# Redesigning a minibinder against a bacterial plasmid stabilization system protein

The target is a bacterial plasmid stabilization system protein: MKLNFMYEIRFSGAKAKKDFKNLLKKCNSNVKRRLEDRLKKSPYLSANYSDQLSKIEKKQAYFCYPLSGSNRILYIVIEEAKTVMIFFSGNDDAEQRFLKFHGKKKVNL

The starting minibinder is: SSEALKKLKEMLKQFIKAMPGDINEEEFAKILRELLRAAKEFKEEAEKEGYPNKEVVRFLERLRTIIIILMVLRGFADSEEVREVLRELEEI

Structure prediction before any mutation:
């Protein structure tokens, strides 16, 4: 059997951490366990997207773990640090606004 | 063996660990300068040990990508101080 290396879960900022914790308060223990197992053990199995988080860097994929009620967790995997970095938690409308805002954020290009 | 690379990866982990705090542009840039110093040391040590140049370049390019994404996610894309550190990283 192959060795399983677990990823550490980190957040892009205080708001990302707060939103994630608030969303998890609505989840039962089985949902929480499956989510943590996905993020810690097999983060690449979630749906992934090649969309840019920034016009500066085009090569960073992000991943989506869906939850009930159109909620989802968005994260990137930083393999070099064995880390899953959660940067968004919320519903689909909030996700569209978040990605549109960050995808268009450009000041000195 | 790539002991210098292990040190740089550990510094990256420490930088990522600091991200959830309420750090401002100046603190973010200060941490990045420490990471930049570690990257310069990695390159110098790797060259002395005969570490393959292509692997050094690839890792440094990946490090730059990670930093760019993190500055965007933190809302520091407009920070000239942070952009200065990125330019210094490119010159390594």
């Amino acid at each position: 059997m192959k060795l399983n290396f677990m990823y550490e879960i980190r957040f892009s900022g205080a708001k990302a951490k707060k939103d994630f914790k608030n969303l998890l308060k609505k989840c039962n223990s089985n949902v929480k366990r499956r989510l943590e197992d996905r993020l810690k053990k097999s983060p690449y199995l979630s749906a992934n997207y090649s969309d840019q988080l920034s016009k500066i860097e085009k090569k960073q994929a992000y991943f989506c773990y869906p939850l009930s009620g159109s909620n989802r967790i968005l994260y990137i995997v930083i393999e070099e640090a064995k880390t899953v970095m959660i940067f968004f938690s919320g519903n689909d409308d909030a996700e569209q606004r978040f990605l549109k805002f960050h995808g268009k954020k450009k000041v000195n290009l | 063996s790539s002991e210098a690379l292990k040190k740089l990866k550990e510094m990256l982990k420490q930088f990522i660990k600091a991200m959830p705090g309420d750090i401002n542009e100046e603190e973010f840039a200060k941490i990045l300068r420490e990471l930049l110093r570690a990257a310069k040391e990695f390159k110098e040590e790797a060259e002395k040990e005969g570490y393959p140049n292509k692997e050094v370049v690839r890792f440094l390019e990946r490090l730059r990508t990670i930093i760019i994404i993190l500055m965007v996610l933190r809302g520091f894309a407009d920070s000239e101080e942070v952009r200065e550190v990125l330019r210094e990283l490119e010159e390594i």

All structures and binding effects described here come from computation, not from measurement.

## Trial 1: R74->Y

In terms of predicted binding, R74->Y makes the binder inferior to its parent, the starting design. R74, in the binder's third helix, only grazes target S12 and G13. Tyrosine packs against both and hydrogen-bonds to the backbone of target F11. However, binder M19 loses its packing on target S12 and M85, so the ring may be disturbing its neighbors. The replacement is dropped.

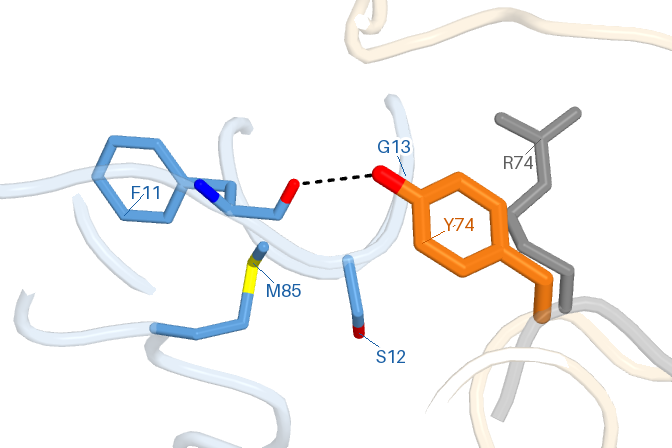
R74->Y beside target F11, S12, G13 and M85, with the old side chain gray, the new one orange and target residues blue. Here and below, any dashes link polar atoms that lie close in one sampled model; the text follows the consensus of the predictions, so the two can differ.

## Trial 2: P20->E

I'd call P20->E a predicted winner. Proline, at the end of the binder's first helix, offers just a backbone hydrogen bond to target A14. Glutamate keeps that bond, forms salt bridges with target R10 and K17, and hydrogen-bonds to the backbone of target F11. An acid suits this basic patch, and apparently outweighs the loss of binder M19's packing. This variant becomes the parent.

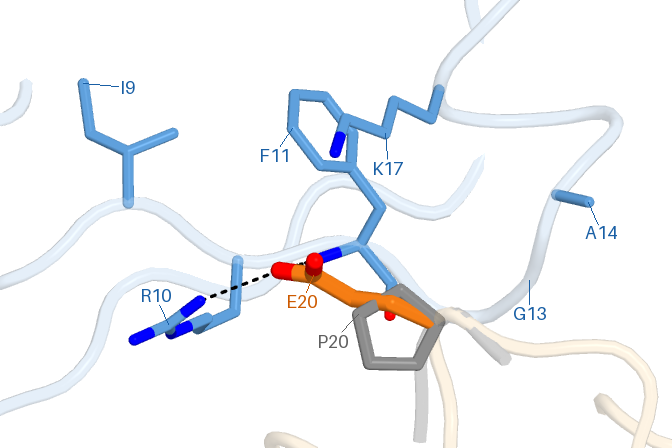
P20->E with target R10, F11, A14 and K17.

## Trial 3: L5->Y

The L5->Y variant looks like a worse binder than the parent in the prediction. Neither residue at this first-helix position makes lasting contact with the target, yet binder L73 loses its packing on target S12. The larger ring may shift the binder's helices, though the contacts do not establish that. L5 stays.

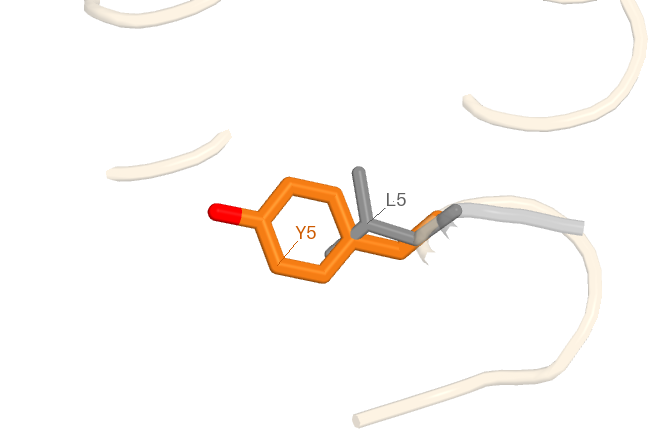
L5->Y, with no target residue near enough to be drawn.

## Trial 4: E20->I

Here's the takeaway for E20->I: predicted binding deteriorates sharply. The variant cannot be placed reliably on the target, so there are no new contacts to read. Isoleucine can neither pair with target R10 and K17 nor make a side-chain hydrogen bond, which suggests that glutamate's polar contacts anchor the complex. E20 is retained.

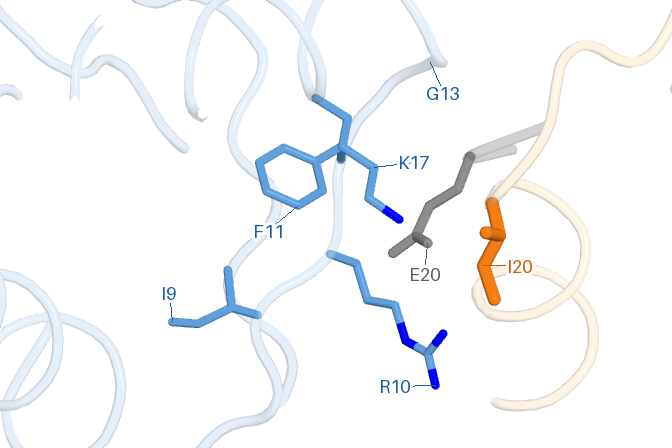
E20->I near target R10, F11 and K17.

## Trial 5: M19->V, N53->E and R83->A

The verdict on M19->V, N53->E and R83->A together is improved binding in the model. Binder position 19 skims target S12 and G13 before and after, and position 53, in the third helix, stays clear of the target. Position 83, in the fourth helix, remains loosely against the target's C-terminal tail, while binder I68 loses its packing on target V107.

Removing an arginine near target K106 might ease charge repulsion, but the contacts do not explain the gain, and no replacement can be credited alone. All three pass into the new parent.

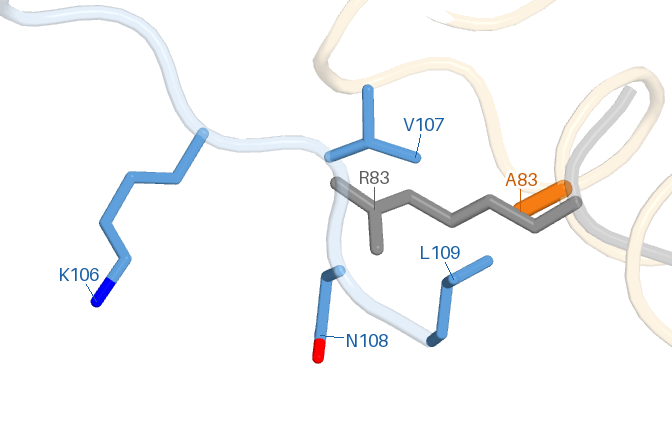
R83->A beside target K106, V107, N108 and L109.

## Trial 6: T65->N

The T65->N change is predicted to be neutral for binding. In the binder's third helix, threonine brushes target E57 and Q60, and asparagine brushes target K59 instead. One small polar residue at the margin seems as good as the other. The parent keeps T65.

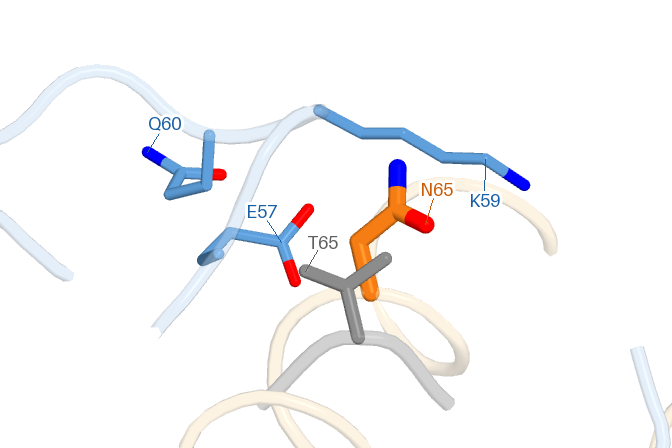
T65->N near target E57, K59 and Q60.

## Trial 7: E61->R

For binding the target, E61->R is expected to leave the binder on par with the parent. Neither side chain at this third-helix position engages the target. Nearby, binder R64 gains a salt bridge with target E57, but to no evident benefit, perhaps because water competes for such ion pairs. The replacement is not adopted.

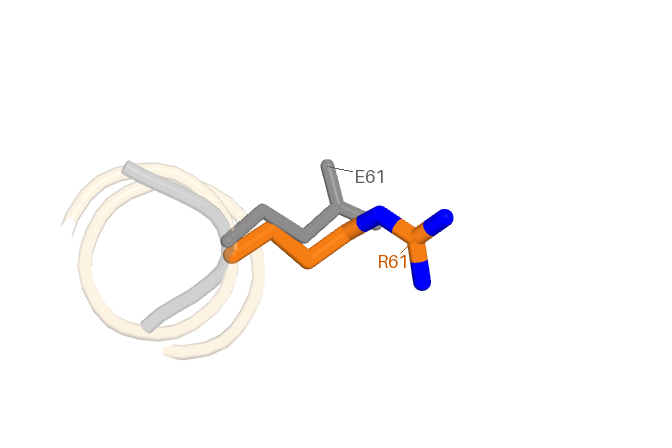
E61->R, with no target residue within drawing range.

## Trial 8: Y51->M

I'd call Y51->M neutral for predicted binding. This binder loop position has no persistent target contact with either residue, and the interface is unchanged. The aromatic ring appears dispensable here, but methionine adds nothing, so Y51 remains.

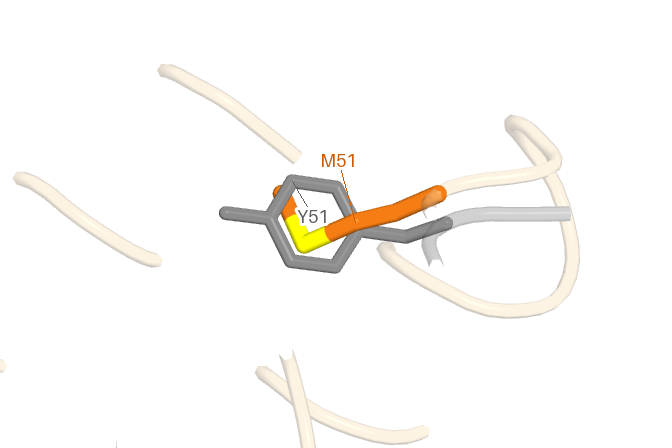
Y51->M, too far from the target for any of its residues to appear.

## Trial 9: A46->P, T65->N and L73->H

The variant with A46->P, T65->N and L73->H looks like a far worse binder than the parent, as modelled. L73, in the binder's third helix, packs on target S12, F87 and F98. Histidine gains a hydrogen bond to S12 but loses F87, plausibly a poor trade at an aromatic patch.

Binder N65 hardly reaches the target and was neutral alone. P46 makes no target contact, but proline could disrupt the binder's second helix, so the blame cannot be fixed on histidine. None is kept.

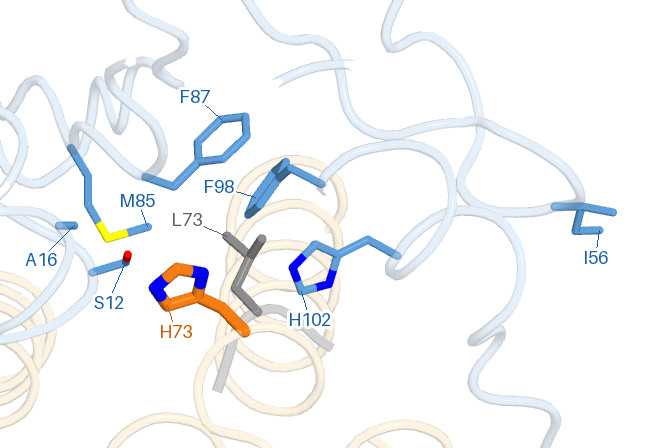
L73->H among target S12, F87, F98 and H102.

## Trial 10: V19->Y

The takeaway for V19->Y is that computed binding holds steady. Where valine only skims target S12 and G13, tyrosine packs on S12 and M85. Meanwhile, binder E20 loses its salt bridge with target K17 and its backbone bond to A14. The added packing and the loosened anchor may cancel out. V19 stays.

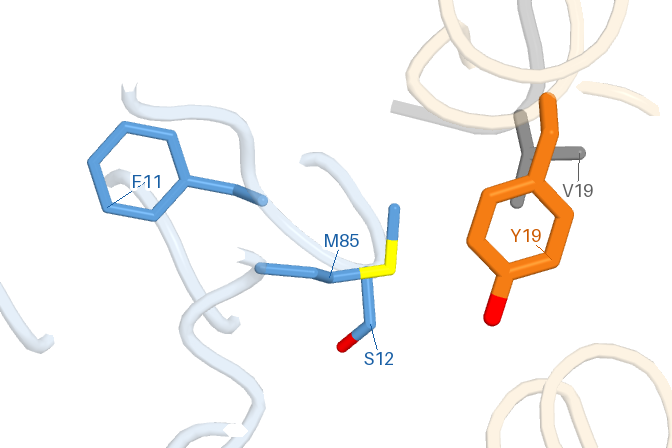
V19->Y against target F11, S12 and M85.

## Trial 11: A77->D

The verdict on A77->D is unchanged binding in the prediction. Alanine, in the loop after the binder's third helix, lightly touches the target's tail from K105 to N108. Aspartate packs on K105 and forms a salt bridge with it. The charges match, but pinning a potentially mobile lysine may cost as much as it returns. A77 is retained.

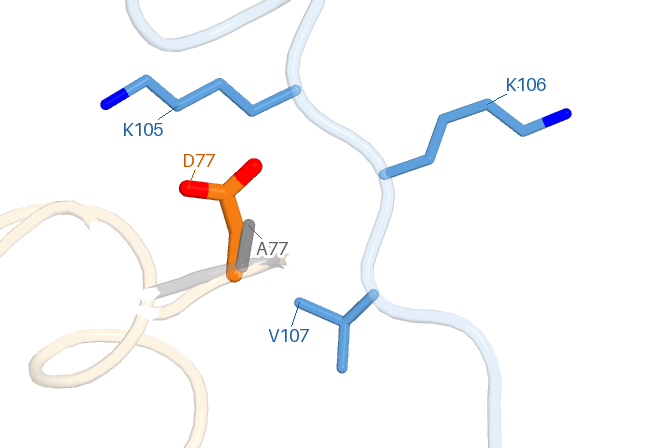
A77->D beside target K105, K106 and V107.

## Trial 12: V19->F

The V19->F change hurts predicted binding. Phenylalanine turns valine's glancing contact with target S12 into packing, but lacks tyrosine's contact with target M85. Binder V72 loses target K105, though that also happened with the neutral tyrosine. Neither ring improves on valine, and the contacts do not clearly explain why this one fares worse. The parent stands.

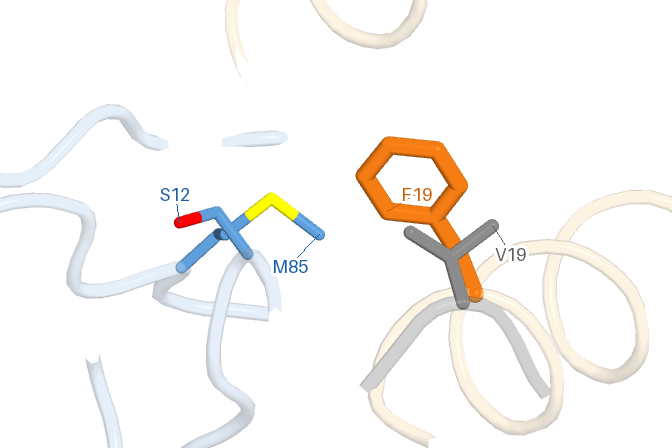
V19->F near target S12 and M85.

## Trial 13: R64->K, L73->D and A77->H

In binding terms, R64->K, L73->D and A77->H are predicted to make the binder far inferior to the parent. Aspartate scarcely reaches target S12, F87 and F98, where leucine packed. A short, charged side chain against aromatic rings is the likeliest problem, although it is not tested alone.

The other two replacements give up light contacts with the target's tail, and binder M71 and L86 lose their packing on target V107 and L109, respectively. All three are discarded.

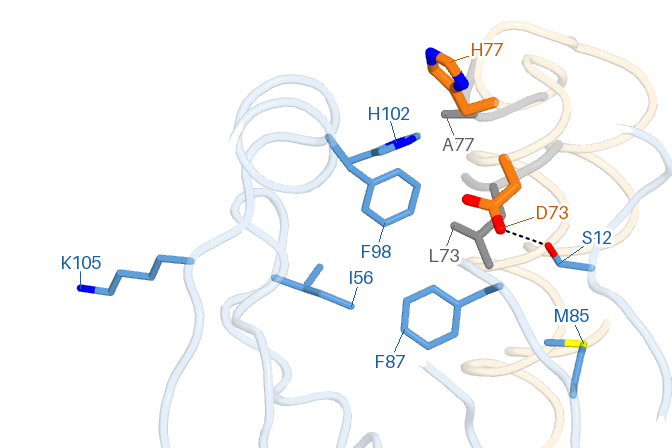
L73->D and A77->H with target S12, F87, F98, H102 and K105.

## Trial 14: L12->I, E20->M and R62->F

I'd call L12->I, E20->M and R62->F a heavy loser for predicted binding. No dependable arrangement of the complex emerges. In the parent, binder L12 packs on target E80 and A81, E20 pairs with target R10 and K17, and R62 forms a salt bridge with target E80 and a hydrogen bond to Q60.

The set thus removes charged anchors from both the first and third helices. Given the isoleucine result, losing E20 could be enough, but the contributions cannot be separated. The parent is unchanged.

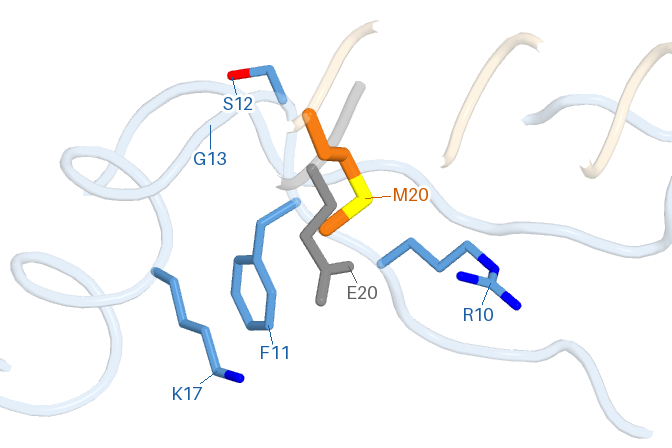
E20->M near target R10, F11 and K17.

## Trial 15: R62->K, T65->Y and L73->N

The R62->K, T65->Y and L73->N variant is modelled as a much worse binder than the parent. Lysine trades arginine's contacts with target Q60 and E80 for a hydrogen bond to the backbone of target V77. Tyrosine packs far more widely than threonine, including on target I56, Q60 and I76. Asparagine hydrogen-bonds to target S12 and the F87 backbone but loses F98.

These new contacts apparently cannot replace the salt bridge and leucine's nonpolar packing, though any of the three replacements could be responsible. None goes forward.

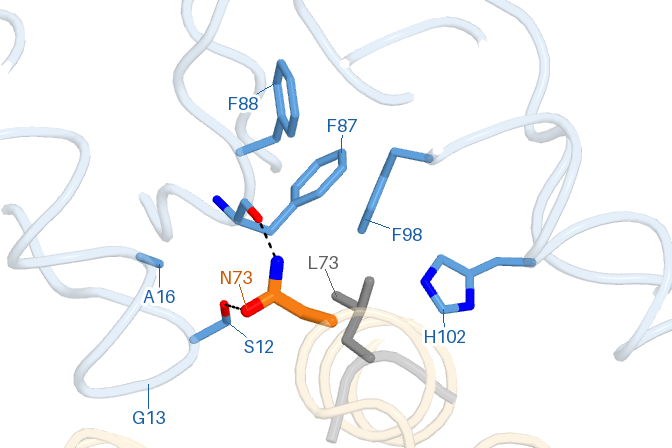
L73->N among target S12, F87 and F98.

## Trial 16: L73->P

For L73->P, the takeaway is that expected binding deteriorates severely. Proline keeps leucine's contact with target F98 but loses S12 and F87. Farther away, binder E20 loses its salt bridge with target K17, and binder R62 its hydrogen bond to target Q60. Proline lacks a helical amide hydrogen, so the damage probably combines lost packing with a distorted helix. L73 stays.

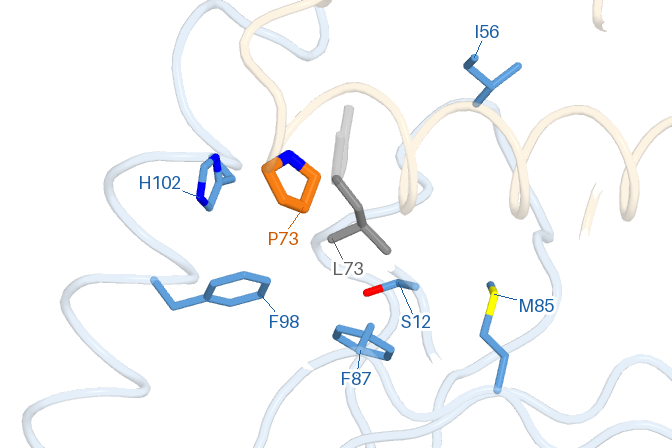
L73->P with target S12, F87 and F98.

## Trial 17: I16->L

The computed verdict on I16->L is unchanged binding. From the binder's first helix, isoleucine packs on target R10 and I78, whereas leucine packs on I78 and T83. This patch of the target's sheet seems to accept either shape of aliphatic side chain. The parent keeps I16.

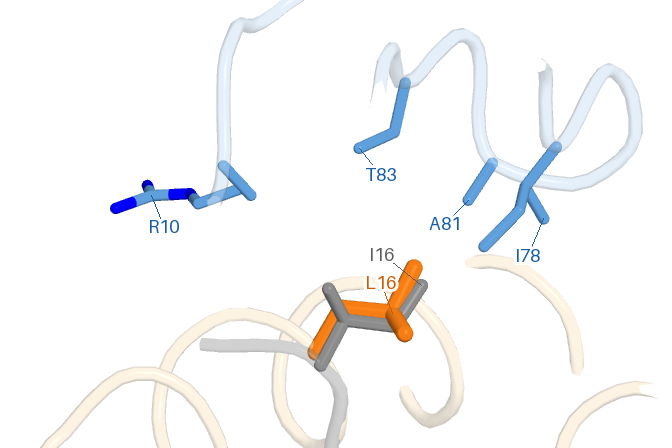
I16->L against target R10, I78, A81 and T83.

## Trial 18: D22->E, F59->L and R74->K

The combined change D22->E, F59->L and R74->K is predicted to hurt binding. Glutamate loosens the binder loop's packing on target A14, and leucine loses phenylalanine's contact with target E80. Lysine gains a hydrogen bond to the backbone of target S12, which arginine only grazed.

Binder E20, though unaltered, loses its bonds to target F11, A14 and K17. That weakened anchor could explain the decline, but cannot be traced to one replacement. The set is dropped.

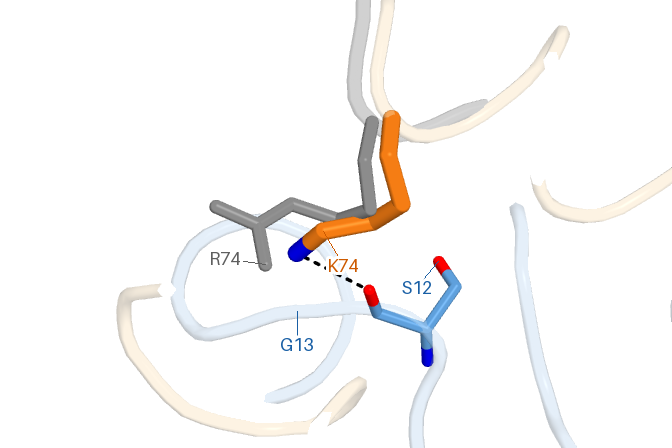
R74->K beside target S12 and G13.

## The final design: P20->E, M19->V, N53->E and R83->A

The best design is the parent established in trial 5. Its interface is modelled with confidence, and it is predicted to bind far better than the starting design.

Its sequence is: SSEALKKLKEMLKQFIKAVEGDINEEEFAKILRELLRAAKEFKEEAEKEGYPEKEVVRFLERLRTIIIILMVLRGFADSEEVAEVLRELEEI

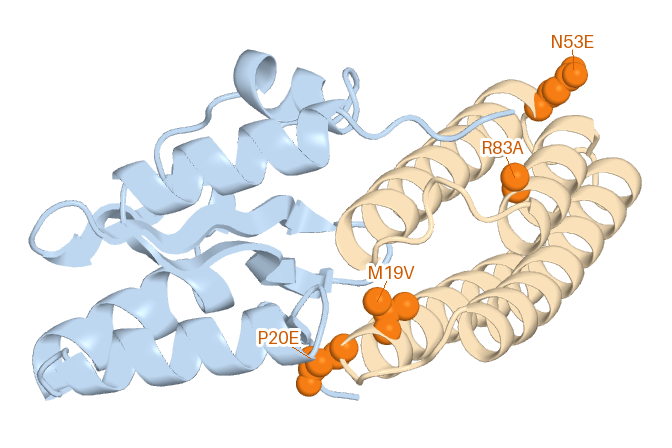
The final complex, with the target pale blue, the binder pale orange and side chains that differ from the start as orange spheres.

## What this target wants from a binder

The predictions most clearly favor glutamate at binder position 20, pairing with target R10 and K17 and hydrogen-bonding to the F11 backbone. They also favor leucine at binder position 73, against target F87 and F98, and arginine at 62, against Q60 and E80. The evidence for those two is less direct, since every alternative except proline at 73 came with other replacements.

Nonpolar packing completes the modelled interface. Binder L12 and F59 rest on target E80, I16 and I66 on I78, I69 on I76, and L70 on M85, while M71, V72 and L86 meet the target's C-terminal end. Position 16 accepts isoleucine or leucine, and valine suffices at 19.

The predictions argue against nonpolar residues at binder position 20, proline and probably polar residues at 73, tyrosine at 5 or 74, and phenylalanine at 19. Extra salt bridges to target E57 or K105 bring no computed gain, so the predictions favor protecting the anchors over adding contacts around them.